The target is a bacterial Pleckstrin homology domain-containing protein from Brevibacillus.

Target sequence: MDVSRTIQFGPSECTLALSGWRAVIAFENRITMPYRFIKHVQVDSFTPEPGTLRMPGTEIPFSSTYAGRFLYGNDWYFLSFERTNHLLLLDLEGHAKYRKIVVQVENPTEIAVTLQQHLLAQHE

Starting antibody Fv, with heavy and light chains each numbered sequentially: VH: EVQLQQSGTVLARPGASVKMSCEASGYTYTFSLTHWLKKRPGQGLEWIGTINMYTGFTSYNQRFKGKAKLTAVTSTSTAYMELSSLTNEDSAVYYCTRFDFDPRSDFWTYYWGQGTTLTVSS VL: DIQMTQTTSSLSASLGDRVTISCRASQDIGKWLTWYQQKPDGTVKLLIYYADKLESGVPSRFSGSGSGTDYSLTISNLEQEDVANYFCQQLFRLPLTFGGGTKLEIK

Backbone model:
Amino acid sequence: MDVSRTIQFGPSECTLALSGWRAVIAFENRITMPYRFIKHVQVDSFTPEPGTLRMPGTEIPFSSTYAGRFLYGNDWYFLSFERTNHLLLLDLEGHAKYRKIVVQVENPTEIAVTLQQHLLAQHE
Amino acid sequence: EVQLQQSGTVLARPGASVKMSCEASGYTYTFSLTHWLKKRPGQGLEWIGTINMYTGFTSYNQRFKGKAKLTAVTSTSTAYMELSSLTNEDSAVYYCTRFDFDPRSDFWTYYWGQGTTLTVSS
Amino acid sequence: DIQMTQTTSSLSASLGDRVTISCRASQDIGKWLTWYQQKPDGTVKLLIYYADKLESGVPSRFSGSGSGTDYSLTISNLEQEDVANYFCQQLFRLPLTFGGGTKLEIK
């Protein structure tokens, strides 16, 4: 089991926790996301068009590896993945740092369902 | 194979600033990180900070914010660290390490410089 | 920050001996631990990554073990070239932190 990317569910927020080299290349250990800021949750593909993402994040040539925060248009994205399919996509509104989170996690469908249950419990 | 060459020994007075360098030679990957470490006699290594060699983005150990400034020149594959407001506590050997991703093996590896000795004389 | 502790600062052993060097983390680091060898001339070499995986080109007499907070480096059949300072480093999260080192000498 790869535990270098995990989603931890609290009563009012969830947290993406990074460890190992993935935390190092992303320059990030934890992202806390209050449920009230999460507007959409999906499991989908995400393939950035070459040249459309702006640093300071890490992009590795000839691979699908992206790590860290990226400016896409006028919005900040947090990306952490090594392939472009079966990714957890979170659309955020009101978050201090990011408009969108795109991460590779184990069992993304189960996580998405669990997250949706928490969102419904917030009466939104 | 990557080899890291650090600049030579520095003797400095309290209150001064010093800028030291770490130049990579041989084949280097497009995206790599340079870590800077401090080693004082009788103490363990401390991580000062990290710079992305391609983007210039940095992350600092809180204990070294304001003390250290990391920069890089991508075209020469050279990282720099400037230490300011020097005191006796800054006397140490400073190492750079290169943390590079190898897409053929899909993992990261480390290369080390030989160290730069800084002596701050009172 | 995660504190890395090597309680033994120096160790004396004979050629052919088996030695074990310990490293403890202040919290669970999920086997994200690296062992380094620093030779007397100052050069540093990676020996073990992910707690128990041997780096390419490192002799098989080196091995790593451990999980959670407790980790060990074992050197079997000690050779003269193994005279060095050995230290651990966690790669679990920033800031990166290191053990204080254990100097190994041959008697």

All structures and effects were computed by comparing predicted interfaces, and none was measured.

## Mutant 1

Heavy p.Asp106Glu / light p.Arg93Tyr was predicted to be unfavorable for binding relative to the parent, the starting design. Heavy Asp106 in CDR-H3 had no steady contact, while light Arg93 in CDR-L3 lay against target Asn29, near the like-charged target Arg30. Tyrosine removed that charge, but the mutant could not be placed reliably, so contacts did not explain the loss.

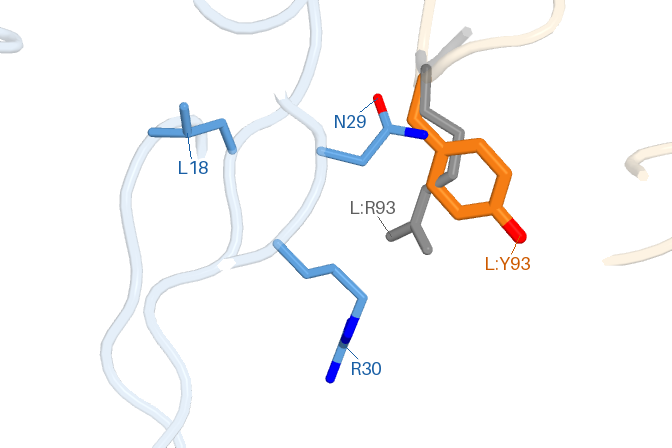
Light p.Arg93Tyr near target Asn29 and Arg30, with the old side chain gray, the new one orange and target residues blue. These views use one predicted model apiece and draw its polar contacts as dashes; only those that persist from model to model count as bonds in the text.

## Mutant 2

Heavy p.Asn52Leu / p.Phe57Glu gave a looser predicted binder than the parent. In CDR-H2, Asn52 had hydrogen-bonded to target Thr58, and Phe57 had rested on target Phe27 and Pro56. The new pose was uncertain, but leucine's side chain cannot form that hydrogen bond, a plausible cost.

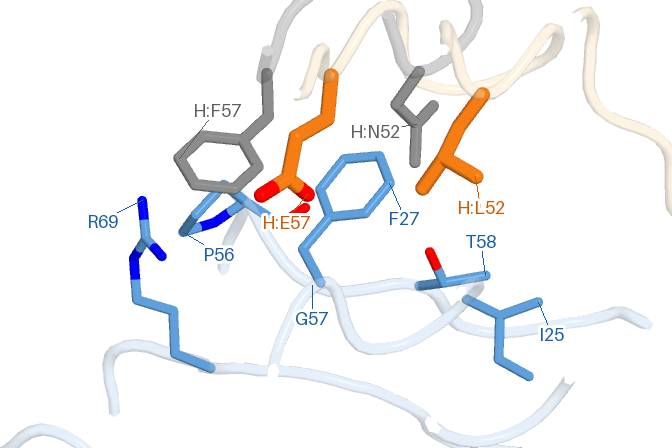
Heavy p.Asn52Leu / p.Phe57Glu with target Phe27, Pro56, Thr58 and Arg69.

## Mutant 3

Heavy p.Thr58Ile / light p.Arg93Phe sent predicted binding down from the parent. Heavy Thr58 in CDR-H2 had only grazed target Phe27, and light Arg93 had contacted target Asn29. Both swaps added hydrophobic surface, but without a dependable pose neither could be blamed.

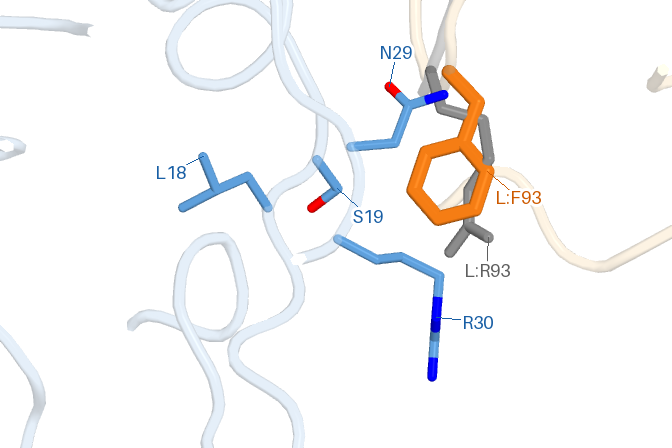
Light p.Arg93Phe beside target Asn29 and Arg30.

## Mutant 4

The model estimated that heavy p.Thr55Ile / p.Phe57Asp greatly diminished binding. Both CDR-H2 residues had leaned on target Pro56, and Phe57 also on target Phe27. No reliable pose emerged, though short, charged aspartate seemed a poor replacement for a ring against that nonpolar surface.

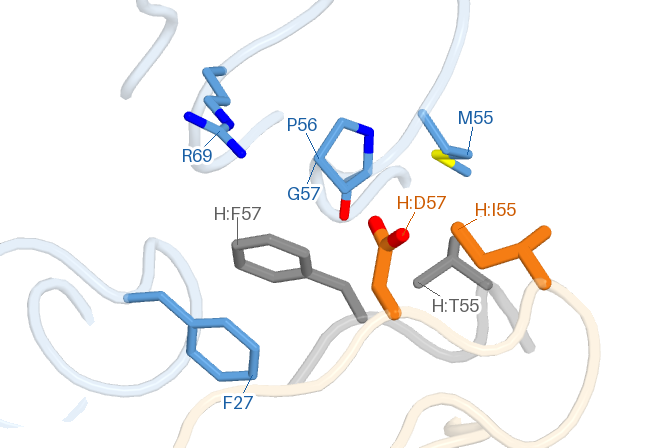
Heavy p.Thr55Ile / p.Phe57Asp, laid onto the parent's pose, near target Phe27 and Pro56.

## Mutant 5

With light p.Leu91Ile / p.Leu94His in place, the binder was predicted to fall far short of the parent. In CDR-L3, Leu91 had covered target Gly20, Trp21 and Val24, with a backbone hydrogen bond to Gly20. Leu94 had met target Phe27 and made a backbone hydrogen bond to target Asn29. The mutant's pose was unresolved; isoleucine's branching near the backbone or histidine's polarity may have disturbed this fit.

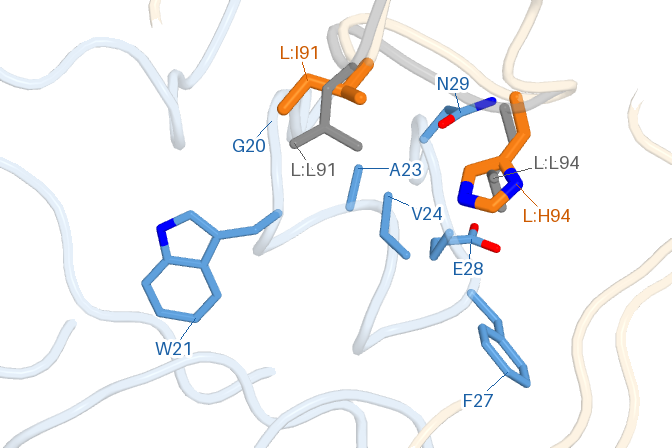
Light p.Leu91Ile / p.Leu94His, laid onto the parent's pose, with target Gly20, Trp21, Val24, Phe27 and Asn29.

## Mutant 6

Heavy p.Thr55Glu / light p.Leu96Phe was predicted to be strongly unfavorable for binding. Heavy Thr55 had sat against target Pro56, while light Leu96 in CDR-L3 had just brushed target Val24. Charge beside the proline or extra bulk near the valine could have hurt, but the pose was too uncertain to tell.

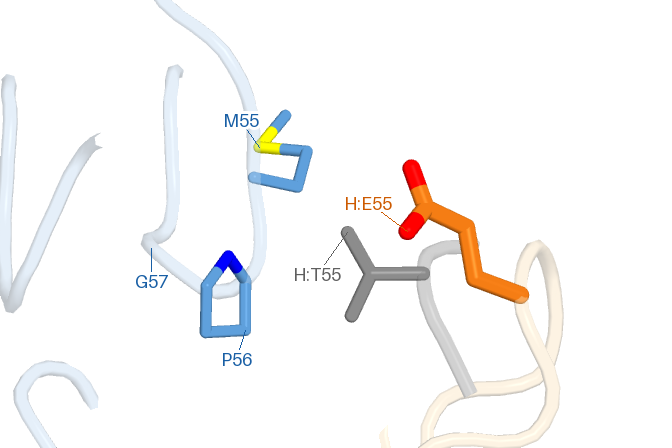
Heavy p.Thr55Glu, laid onto the parent's pose, beside target Met55, Pro56 and Gly57.

## Mutant 7

Light p.Trp32His / p.Phe92Tyr produced a much looser predicted binder than the parent. Trp32 in CDR-L1 had covered target Gly20 and Trp21. Phe92 in CDR-L3 had lain on target Ser19, its backbone hydrogen-bonded to that of target Gly20. Both replacements were more polar, and histidine offered less surface, although no trustworthy pose showed the consequences.

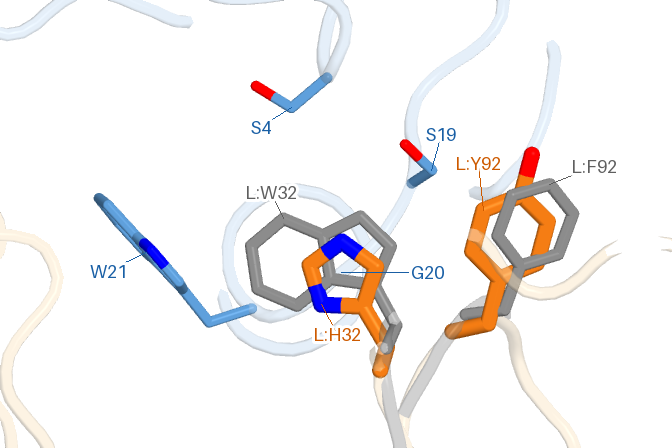
Light p.Trp32His / p.Phe92Tyr near target Ser19, Gly20 and Trp21.

## Mutant 8

Heavy p.Ser59Tyr / light p.Trp32His took predicted binding far below the parent's. Heavy Ser59 in CDR-H2 had touched target Phe27, where tyrosine would need much more room. The pose was again uncertain. Two large losses now shared the histidine swap, suggesting that light Trp32's broad ring mattered, though neither isolated it.

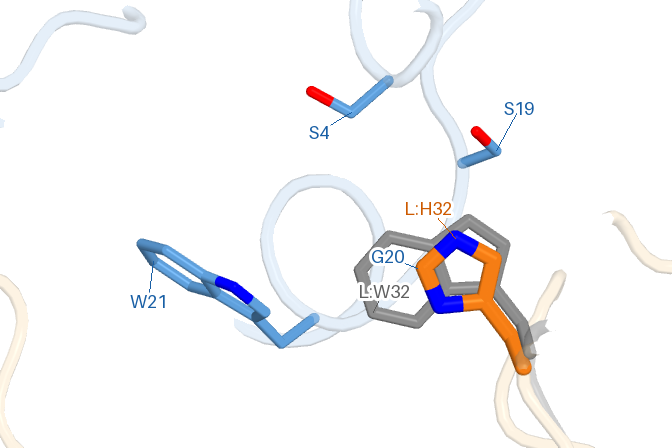
Light p.Trp32His beside target Ser19, Gly20 and Trp21.

## Mutant 9

The model estimated that heavy p.Met53Pro / p.Phe101Ile boosted binding. Position 53 in CDR-H2 had no steady contact before or after. In CDR-H3, Phe101 had rested on target Ile60, whereas Ile101 met target Trp21. Heavy Pro103 gained target Trp21 and Thr65, and heavy Phe31 gained target Ile25 as heavy Trp108 lost it.

The smaller side chain may have let CDR-H3 settle around target Trp21, though the proline swap could have contributed by stiffening CDR-H2. Both swaps were carried forward in the new parent.

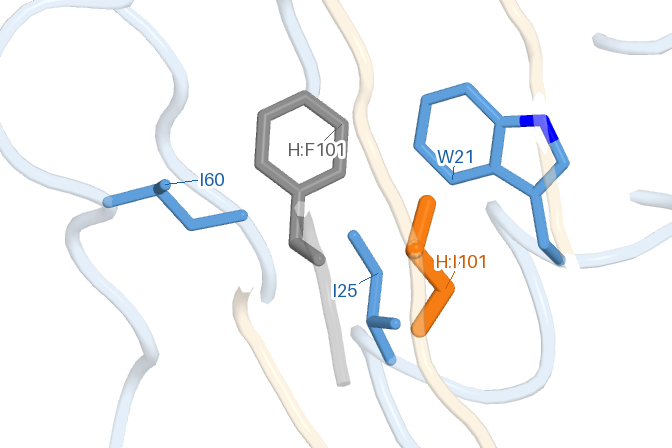
Heavy p.Phe101Ile among target Trp21, Ile25 and Ile60.

## Mutant 10

With heavy p.Ser59Leu / light p.Phe92Leu in place, the binder was predicted to underperform the parent badly. Heavy Leu59 still touched target Phe27. Light Leu92, however, only skimmed target Leu18, Ser19, Gly20 and Ala23, losing phenylalanine's packing on Ser19 and the backbone bond to Gly20. Light Trp32 also lost target Trp21. This pointed to position 92, whose flat ring may have steadied both light-chain loops.

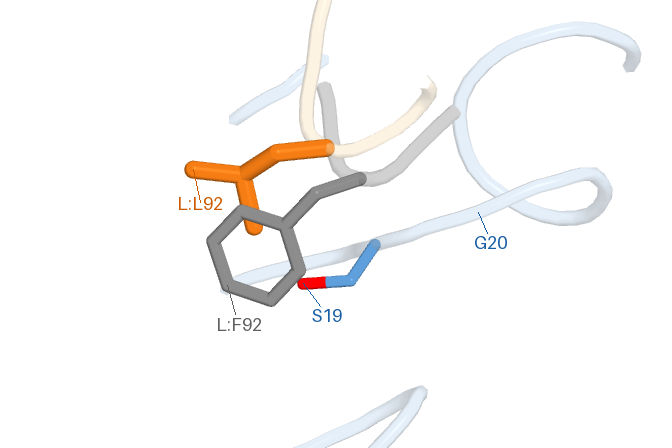
Light p.Phe92Leu next to target Ser19 and Gly20.

## Mutant 11

Heavy p.Phe57Glu / light p.Arg93Tyr was predicted to be favorable for binding relative to the parent. Heavy Glu57 kept the contacts with target Phe27 and Pro56 and added a salt bridge to target Arg69. Light Tyr93 stayed on target Asn29 without placing a positive charge near target Arg30. Heavy Thr55 also picked up target Pro56.

Better charge matching was the likely reason, and both swaps were kept. Each had appeared in an earlier losing mutant, so partner swaps or the changed parent evidently mattered.

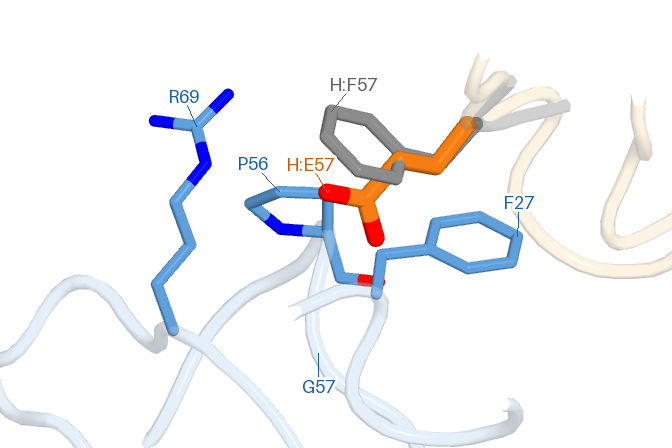
Heavy p.Phe57Glu with target Phe27, Pro56 and Arg69.

## Mutant 12

Heavy p.Tyr110Phe / light p.Leu91Phe yielded a tighter predicted binder than the parent. Heavy position 110 in CDR-H3 had no steady contact with either residue. Light Leu91 by now barely reached target Gly20, Trp21 and Val24, whereas Phe91 sat against Trp21 and Val24, probably filling the space beside this helix better.

Light Trp32 gained a hydrogen bond to target Ser19, and light Tyr93 reached target Ala23 and Val24. Heavy Leu33, Phe99 and Ile101 lost target Phe27, Val24 and Ile25, respectively. Both swaps joined the parent, their separate effects unknown.

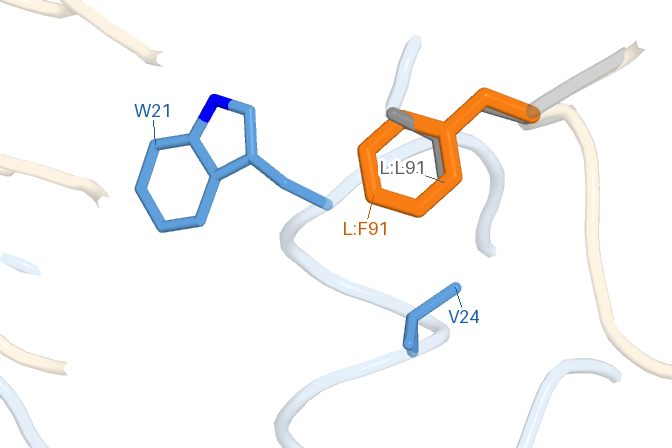
Light p.Leu91Phe beside target Trp21 and Val24.

## Mutant 13

Heavy p.Leu33Val / light p.Phe91Tyr drove predicted binding sharply down from the parent. Heavy Leu33 in CDR-H1 had reached target Val24 and Ile25, but the shorter valine held no steady contact. Light Tyr91 kept target Trp21 and Val24, yet the contacts just gained by light Trp32 and Tyr93 disappeared.

Gains in CDR-H2, including a restored salt bridge from heavy Glu57 to target Arg69, did not compensate. A gap at heavy 33 or a poorly accommodated hydroxyl at light 91 could explain the loss.

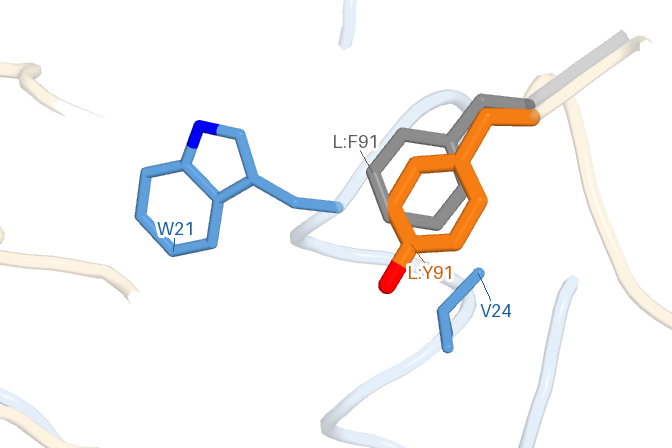
Light p.Phe91Tyr against target Trp21 and Val24.

## Mutant 14

The model estimated that heavy p.Tyr29Ile / p.Asn52Leu severely diminished binding. Position 29 in CDR-H1 had no steady contact either way. Leu52 traded asparagine's hydrogen bond to target Thr58 for packing on target Phe27. Heavy Pro103 lost target Trp21, and light Tyr93 lost target Val24 and its bond to the target Phe27 backbone. Both mutants carrying heavy Leu52 had lost, suggesting that the asparagine helped position the binder.

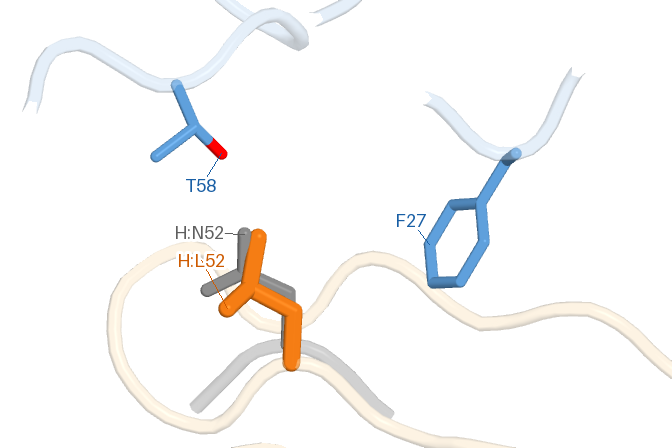
Heavy p.Asn52Leu near target Phe27 and Thr58.

## The best design and what the target wants

Mutant 12 was best overall, with a confidently modelled interface and far better predicted binding than the start. It carried heavy p.Met53Pro / p.Phe57Glu / p.Phe101Ile / p.Tyr110Phe and light p.Leu91Phe / p.Arg93Tyr.

Final sequence: VH: EVQLQQSGTVLARPGASVKMSCEASGYTYTFSLTHWLKKRPGQGLEWIGTINPYTGETSYNQRFKGKAKLTAVTSTSTAYMELSSLTNEDSAVYYCTRFDIDPRSDFWTFYWGQGTTLTVSS VL: DIQMTQTTSSLSASLGDRVTISCRASQDIGKWLTWYQQKPDGTVKLLIYYADKLESGVPSRFSGSGSGTDYSLTISNLEQEDVANYFCQQFFYLPLTFGGGTKLEIK

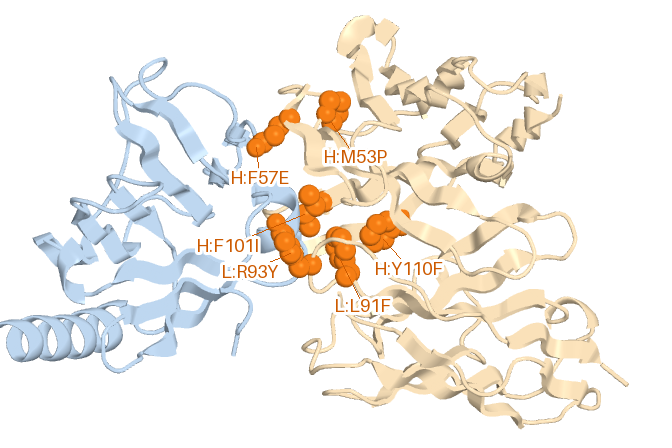
The final complex, with the target pale blue, the binder pale orange and side chains that differ from the start as orange spheres.

The predictions favored nonpolar cover for the target helix bearing Trp21, Val24 and Ile25. Heavy Phe99, Ile101, Pro103 and Trp108 and light Trp32 and Phe91 surrounded target Trp21. Heavy Leu33 reached target Val24 and Ile25, heavy Phe31 spanned target Ile25, Thr58 and Ile60, and light Leu94 met target Val24 and Phe27.

Around that core, they favored light Phe92 on the target's Ser19–Gly20 loop and heavy Asn52 bonded to target Thr58. Uncharged light Tyr93 lay along target Phe27 to Asn29 and hydrogen-bonded to that loop's backbone. Heavy Glu57 suited the surface near target Arg69, although its salt bridge was absent from the final model.

Since every swap was tested in a pair, the cautions remained inferences. The predictions argued against shrinking heavy Leu33 or light Trp32 and Phe92, making heavy 52 nonpolar, enlarging heavy Thr55 or Ser59, and adding polar groups at light 91, 92 or 94.